# Single and combined changes in a minibinder against a flavodoxin-like protein

The target was a flavodoxin-like domain-containing protein from Lactobacillaceae.

Target sequence: MADTVLIYYSLTGLNDVIADRVRQKTGADVVKLEPDFNYPKAMYSCWDIVRKWRGVGSIPKHGQPLPDISKAPQLKGSLPDLAGYQRVIIGGPVWGWTMANPIMTFLTSANLSGKDVYAYWTCVNTDYNYEVDFKSLLPADAKYRKDLCIDSEISDNPEHLEQSLNQLLEFGD

Starting binder: SLEPIEKVALDFIKKARKAKSPEEQKAAFKEFMAKADALRKKFTKKEIDDTVEKVFVKHNVIVWQFLTPD

Folding the sequences together gives this model.
Amino acid sequence: MADTVLIYYSLTGLNDVIADRVRQKTGADVVKLEPDFNYPKAMYSCWDIVRKWRGVGSIPKHGQPLPDISKAPQLKGSLPDLAGYQRVIIGGPVWGWTMANPIMTFLTSANLSGKDVYAYWTCVNTDYNYEVDFKSLLPADAKYRKDLCIDSEISDNPEHLEQSLNQLLEFGD
Amino acid sequence: SLEPIEKVALDFIKKARKAKSPEEQKAAFKEFMAKADALRKKFTKKEIDDTVEKVFVKHNVIVWQFLTPD
Repeated sequence: MADTVLIYYSLTGLNDVIADRVRQKTGADVVKLEPDFNYPKAMYSCWDIVRKWRGVGSIPKHGQPLPDISKAPQLKGSLPDLAGYQRVIIGGPVWGWTMANPIMTFLTSANLSGKDVYAYWTCVNTDYNYEVDFKSLLPADAKYRKDLCIDSEISDNPEHLEQSLNQLLEFGD
Repeated sequence: SLEPIEKVALDFIKKARKAKSPEEQKAAFKEFMAKADALRKKFTKKEIDDTVEKVFVKHNVIVWQFLTPD
């Protein structure tokens, strides 16, 4: 059993690719979050779900409240047991202005107390409030070590992705 | 053919990748939605949805990244 676990979510496969690279570089155990719902990828269908489960308003501003996902689908199966891992890496896509629903569900349910936390997130060009919102869901005694925003320039260029991941994964904890 | 939809989607991806601020990205997405809606004169919602999804997935783009409030 590895000392490190990767918890991630992927809708379209990009985060699956990144997760495999992280696993290869670290030997981490890997847990893919699987919501009990097939989130649509189609543009018109997505708006109905945004209105239903994330609320709508103005473009996110500094300090804007997190989306209300209390009625969003839960994760399939049991939450990952973190007791055996000191280092937790958490990765997922930006949805709108912040974390995807499965990442938020995980963070509000998991026990990250005392853990060394590393984070990455994927976006096209703008990550909005992801870092601030992610940190707001961590317990006070979690140890936030490093993070990485993976925009399209990084994800489209394998050498840049490898270099960025190497920097993120230089553990000093 | 579905080429007019594909062109609208590809043009948006190019603009979104060049956007330097959240406001520029929102403006690009609003323009994309208007162009996609205009295609409703010739295409169904399903044809637009399916084609945009196919182009977006191929380019590692998901519509969820752009669904911000007005």

Every structure and binding outcome described here came from prediction, and none was measured.

## 1. R17K/D37L

In the starting binder, R17 in helix 1 lay against target S152 and formed a salt bridge with D156, while D37 in helix 2 hydrogen-bonded to target Y44. Computed binding went up, and this variant became the current lead.

K17 kept both arginine contacts, added packing against target V124, and hydrogen-bonded through its backbone to N125. L37 only grazed Y44. Lysine may have fitted the site more closely while preserving the charge pair, although the two changes were not tested apart.

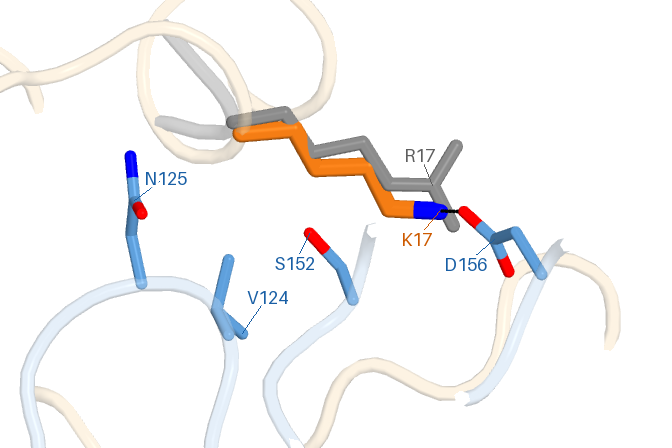
R17K beside target V124, N125, S152 and D156, with the old side chain in gray, the new one in orange and target residues in blue. Each close-up shows one of several predicted models, with close polar atoms joined by dashes; the text goes by what most predictions agree on, which may be fewer bonds.

## 2. P22V/V63T/L67F

Binder P22 in helix 2 rested on target T126 and Y128. In the binder's C-terminal loop, V63 touched target M43 and C46, and L67 touched C46, W47 and V50. The variant scored far below the current lead in predicted binding and was dropped.

No reliable complex was obtained. A hydroxyl at 63 or a bulkier ring at 67 could have disturbed the nonpolar packing, and losing the proline could also have contributed.

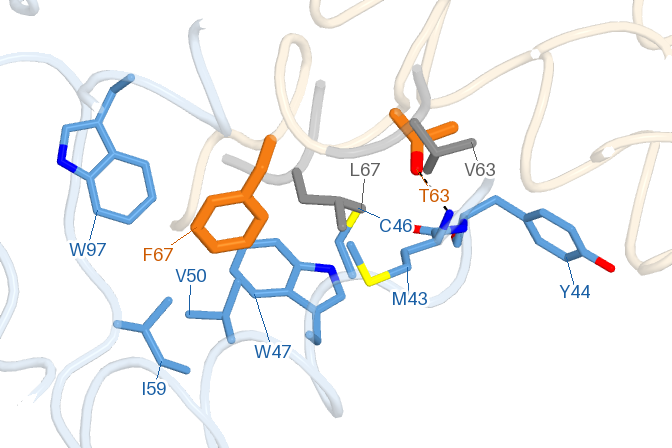
L67F and V63T with target M43, C46, W47 and V50 among the residues drawn.

## 3. P22S

This change replaced only the binder proline that rested on target T126 and Y128. Predicted affinity decreased sharply, and P22 was retained.

The binder could not be placed with confidence. Proline probably both steadied the start of helix 2 and offered a compact ring to the target tyrosine, a combination that neither serine nor valine provides.

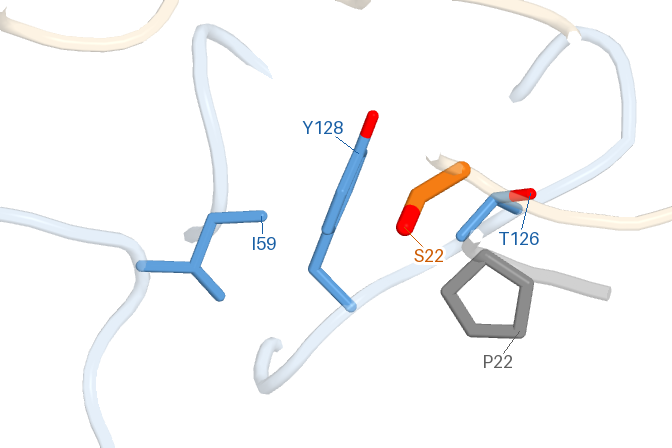
P22S with target I59, T126 and Y128.

## 4. V57T/V63N

Binder V57 in helix 3 contacted target T12, and V63 in the loop lay against target M43 and C46. The pair was predicted to be very harmful, so the lead was unchanged.

The model gave no dependable binding mode. Both changes put polar groups where valines had packed, which may have carried a cost for shedding water without supplying a hydrogen-bond partner.

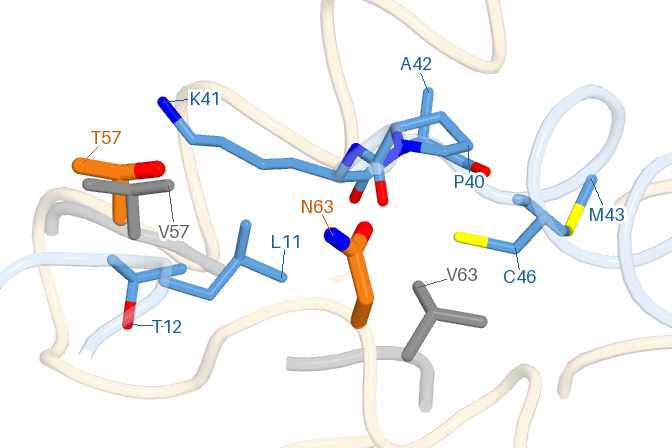
V63N and V57T, superimposed on the earlier design's pose, near target T12, M43 and C46.

## 5. Q25Y

Q25, in helix 2 of the binder, hydrogen-bonded to target Y128. Computed binding went down steeply, and the change was discarded.

The position of the binder became uncertain. A large, rigid ring may have crowded the target loop around Y128, which the slimmer glutamine could approach.

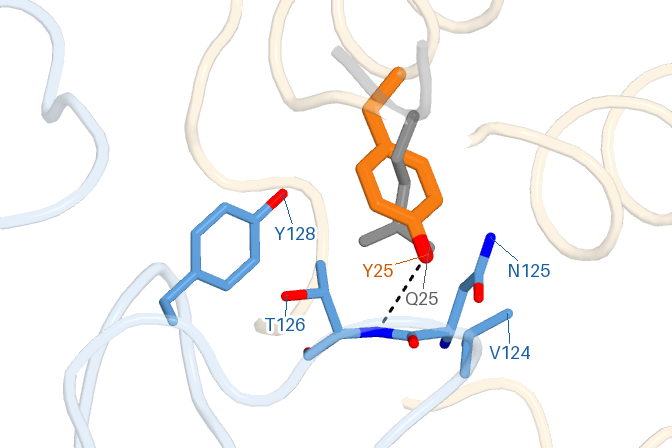
Q25Y with target V124, N125, T126 and Y128.

## 6. K17P/K45L/Q65R

Binder K17 touched target V124, N125 and S152 and paired with D156, and K45 in helix 3 lay along target Y44. Loop residue Q65 contacted target C123 and hydrogen-bonded to the V124 backbone. Together the changes were expected to hurt binding severely and were not kept.

No trustworthy arrangement emerged. Proline at 17 removed the positive charge and could have distorted helix 1, while arginine may have been too long for the glutamine's site.

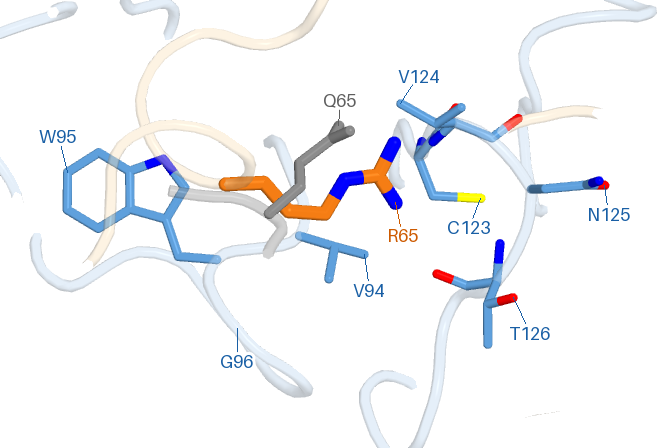
Q65R, superimposed on the earlier design's pose, with target G96, C123, V124 and T126.

## 7. I62E

I62, in the binder's C-terminal loop, packed against target T12 and P93. Predicted affinity increased, making this variant the current lead.

E62 preserved that packing and added hydrogen bonds to target T12 and W95. Its methylene groups apparently covered the surface that isoleucine had, while its carboxylate satisfied nearby polar groups. A site occupied by a hydrophobic residue thus seemed better served by an acid.

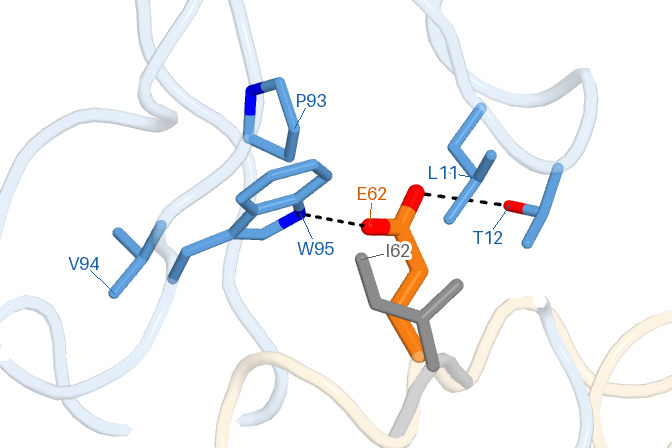
I62E with target L11, T12, P93, V94 and W95.

## 8. A19L/L37F

Binder A19, in the loop after helix 1, hydrogen-bonded through its backbone to target N125, and L37 lay at the edge of target Y44. The changes were predicted to be harmless but brought no gain, so the lead stood.

L19 kept the backbone bond and F37 still scarcely reached Y44, so the added bulk found little to engage. The bond from binder Q25 to target Y128 disappeared, suggesting that bulk, more than the loss of this bond, had been the trouble with Q25Y.

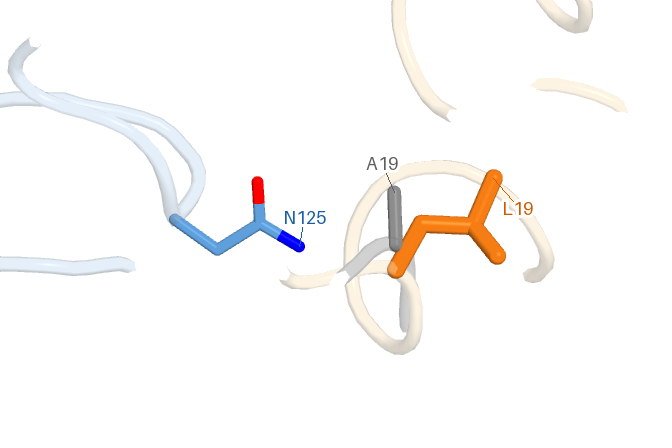
A19L with target N125.

## 9. K17E/K45Q/P69R

Binder K17 contacted target V124 and S152 and formed the salt bridge with D156. K45 lay along target Y44, and P69, near the binder's C terminus, touched target K61. Computed binding fell far below that of the current lead, which was retained.

The complex was not modelled with confidence. Glutamate at 17 near D156 and arginine at 69 near K61 would each bring like charges together, a plausible cause that these combined changes could not establish.

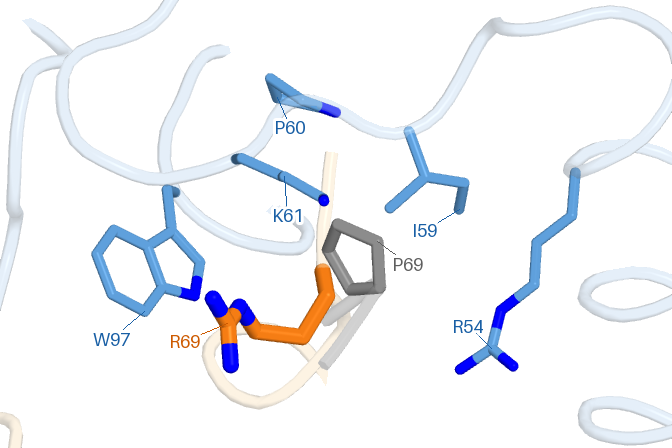
P69R, superimposed on the earlier design's pose, with target R54, I59, P60, K61 and W97.

## 10. A36S/L37V

In binder helix 2, A36 packed against target M43 and L37 made marginal contact with target Y44. Predicted affinity was essentially unchanged, and the variant was not adopted.

S36 still touched M43, and V37 remained peripheral. Serine was probably small enough to stand in for alanine, and the size of a nonpolar residue at 37 again seemed to matter little.

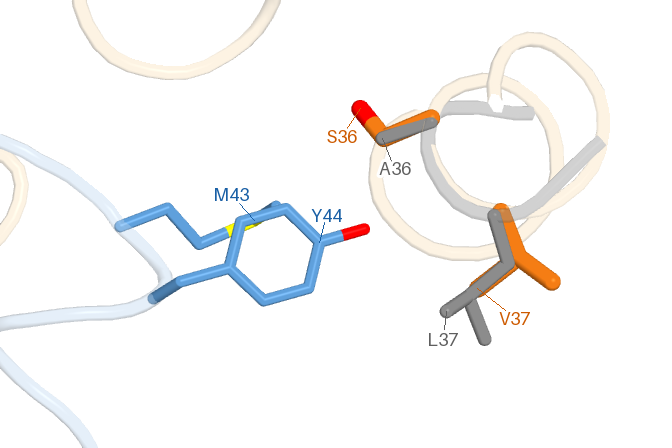
A36S and L37V with target M43 and Y44.

## 11. A36Q/V63K/P69K

Binder A36 and V63 both touched target M43, V63 also reached C46, and P69 rested on target K61. This combination was predicted to be strongly harmful and was set aside.

No credible placement was found. Lysine at 63 would put a charge against a nonpolar patch, consistent with the earlier variants carrying polar residues there. A longer side chain at 36 and a positive charge near target K61 were also possible causes.

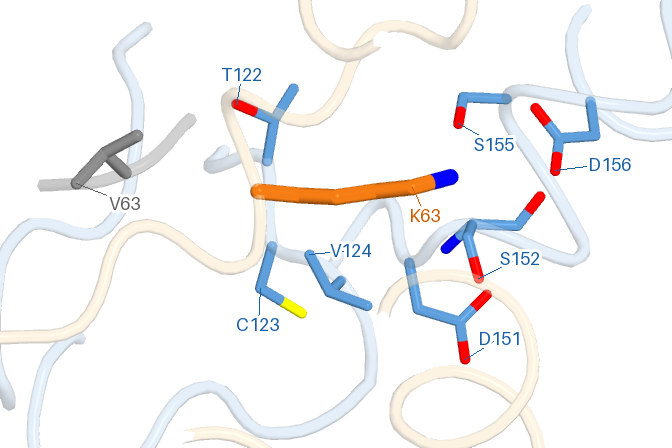
V63K, superimposed on the earlier design's pose, with target C123, V124, S152 and D156.

## 12. K17H/I48L/L67E

Binder K17 paired with target D156, I48 in helix 3 packed against target Y44, and L67 covered target C46, W47 and V50. Predicted affinity decreased greatly, leaving the current lead in place.

The binding mode was unresolved. Glutamate would be poorly suited to the hydrophobic surface under L67, and histidine, shorter and mostly uncharged, would be a weak partner for D156. The effect of the conservative I48L could not be separated.

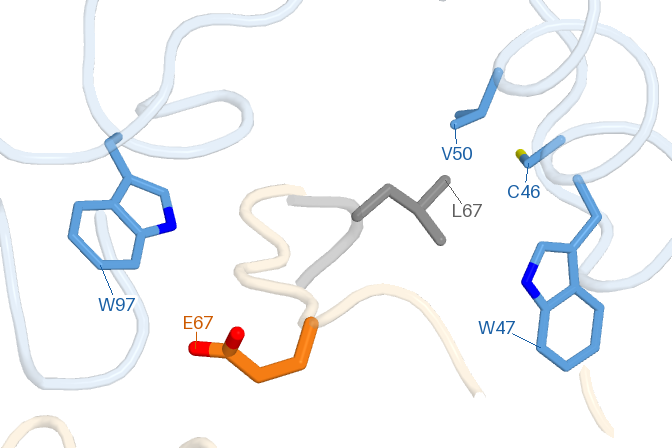
L67E, superimposed on the earlier design's pose, with target C46, W47, V50 and W97.

## 13. D49A/E53N/E62K

In binder helix 3, D49 packed against target A42 and Y44 and hydrogen-bonded to the backbone of M43, Y44 and S45, while E53 touched target K41 and A42. E62 bonded to target T12 and W95. The variant was expected to hurt binding badly and was not carried forward.

The prediction did not settle on a complex. Alanine could not reproduce the aspartate's bonds at the start of a target helix, and lysine could not accept hydrogen bonds as E62 probably did. Either loss might have been sufficient.

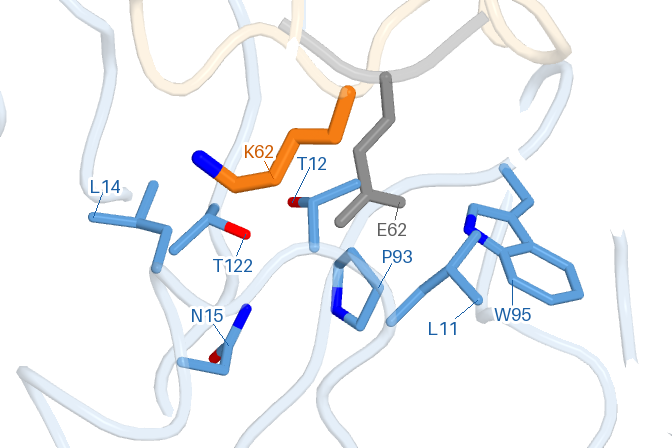
E62K, superimposed on the earlier design's pose, with target T12, P93 and W95 among the residues drawn.

## 14. A36S/L37D/P69D

Binder A36 contacted target M43, L37 brushed target Y44, and P69 lay against target K61. The variant scored above the current lead in predicted binding and replaced it.

S36 kept the M43 contact, and D37 restored the starting design's hydrogen bond to Y44. D69 packed against target V56 and G57 and hydrogen-bonded to the G57 backbone, including through its own main chain. Unlike proline, aspartate has a backbone NH, which may have helped anchor the tail. The gain could not be assigned to any single change.

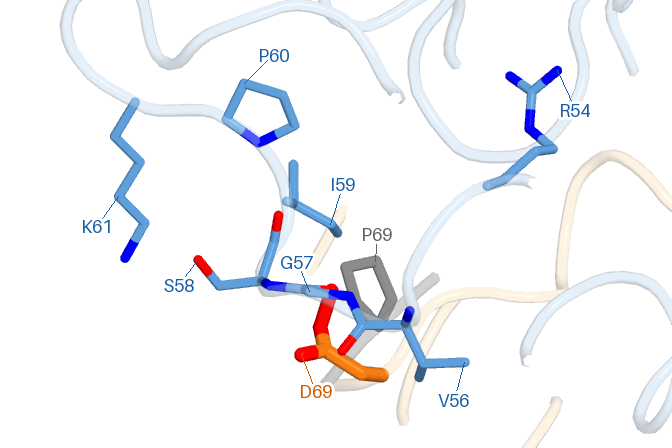
P69D with target R54, V56, G57 and K61 among the residues drawn.

## 15. F32Y

F32, in helix 2 of the binder, packed against target M43. Computed binding stayed about level, and phenylalanine was retained.

Y32 made the same contact. Binder S36 shifted from M43 to hydrogen-bond with target Y44, binder R40 gained contact with Y44, and D49 lost its bond to the M43 backbone. These rearrangements may have offset one another, with the ring serving equally well in either residue.

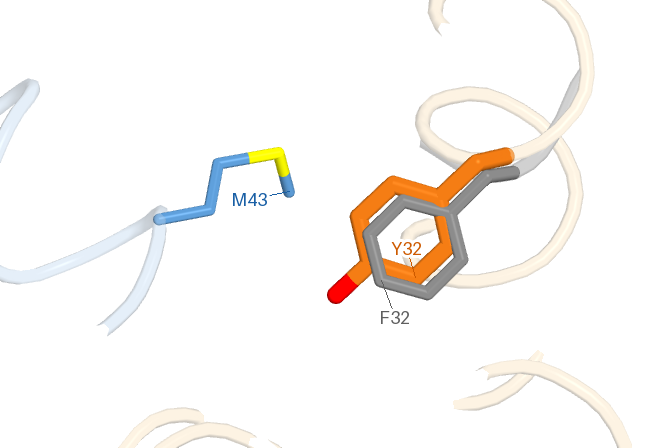
F32Y with target M43.

## 16. E62K/Q65Y

Binder E62 hydrogen-bonded to target T12 and W95 and also touched P93. Q65 packed against target V94, C123 and V124 and bonded to the backbone of G96, V124 and T126. Predicted affinity dropped far below that of the current lead, and both changes were rejected.

The model could not position the binder reliably. Charge reversal at 62 would remove the carboxylate's bonds, and tyrosine at 65 probably could not match the glutamine amide in such a closely fitted site.

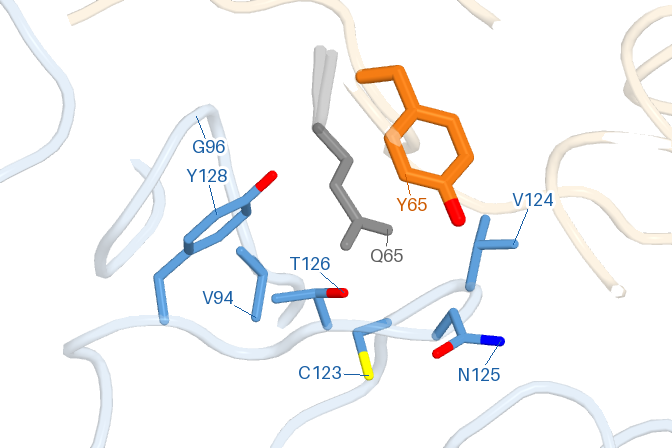
Q65Y, superimposed on the earlier design's pose, with target V94, G96, C123, V124 and T126.

## 17. D37I/W64Q/T68N

Binder D37 hydrogen-bonded to target Y44, and T68 rested on target G96. W64 packed among target Y39, P40, C46, I49, V50 and W95 and bonded to the backbone of P40 and G96. Computed binding went down by a wide margin, so the lead was kept.

Q64 retained the hydrogen bonds but packed only against target W53 and W95. I37 touched target W47, and N68 touched W97. Elsewhere, binder R40 reached target Y44 and D69 formed a salt bridge with R54, while V61 lost target V124 and L67 lost W47. Removing the indole from its hydrophobic pocket was the likeliest cause, although it was not tested alone.

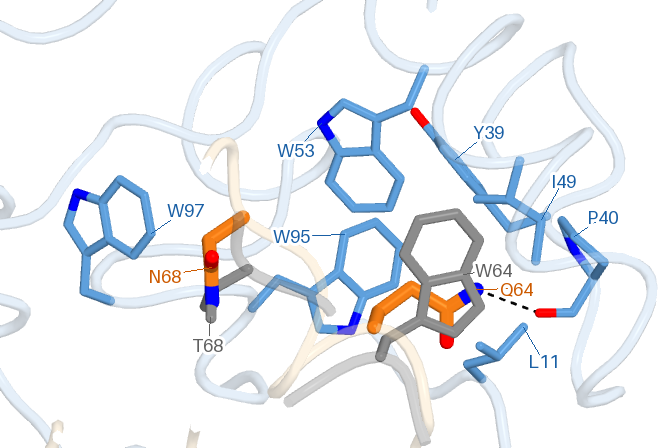
W64Q and T68N with target Y39, P40, I49, W53, W95 and W97.

## 18. A16L/V61I

A16 in binder helix 1 lay just within reach of target V124 and N125, and loop residue V61 packed against V124. The variant scored below the current lead in predicted binding and was not retained.

L16 packed against V124 and made a backbone hydrogen bond to N125. However, I61 only skimmed target T12 and V124, and binder F66 lost its V124 contact. The larger side chains may have competed for space and displaced the loop.

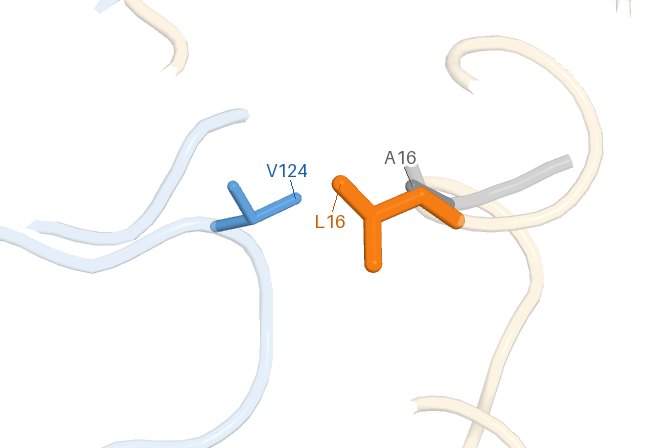
A16L with target V124.

## Final design and what the target favors

Variant 14 was the best design overall. It differed from the start by R17K/A36S/I62E/P69D, had a confidently modelled interface, and scored far above the starting binder in predicted binding.

Final binder: SLEPIEKVALDFIKKAKKAKSPEEQKAAFKEFMAKSDALRKKFTKKEIDDTVEKVFVKHNVEVWQFLTDD

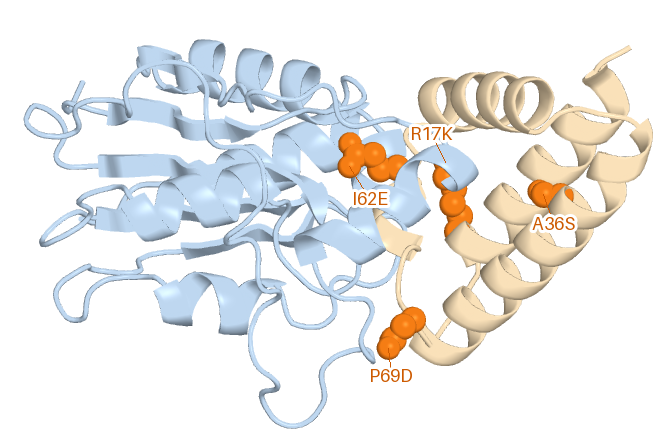
The final complex, with the target in pale blue, the binder in pale orange and side chains that differ from the start as orange spheres.

The predictions favored an interface built around the binder's C-terminal loop. This meant tryptophan at 64 in the pocket lined by target Y39, I49, V50 and W95, flanked by compact aliphatic residues at 63 and 67. Polar groups were favored where they had partners: glutamate at 62 for target T12 and W95, and glutamine at 65 for the backbone around V124. Aspartate at 69, beside target G57, was part of a favorable combination.

On the helices, the predictions favored proline at 22 against target Y128, a positive residue at 17 facing D156, and aspartate at 49 against the M43 to S45 backbone. Position 32 accepted either phenylalanine or tyrosine, 36 accepted alanine or serine, and 19 and 37 were permissive.

The clearest changes to avoid were serine at 22 and tyrosine at 25, each predicted to be very harmful alone. Evidence from combined changes also argued against polar residues at 63, glutamine at 64, an acid at 67, positive charge at 62 or 69, loss of the charge at 17, and added bulk around target V124.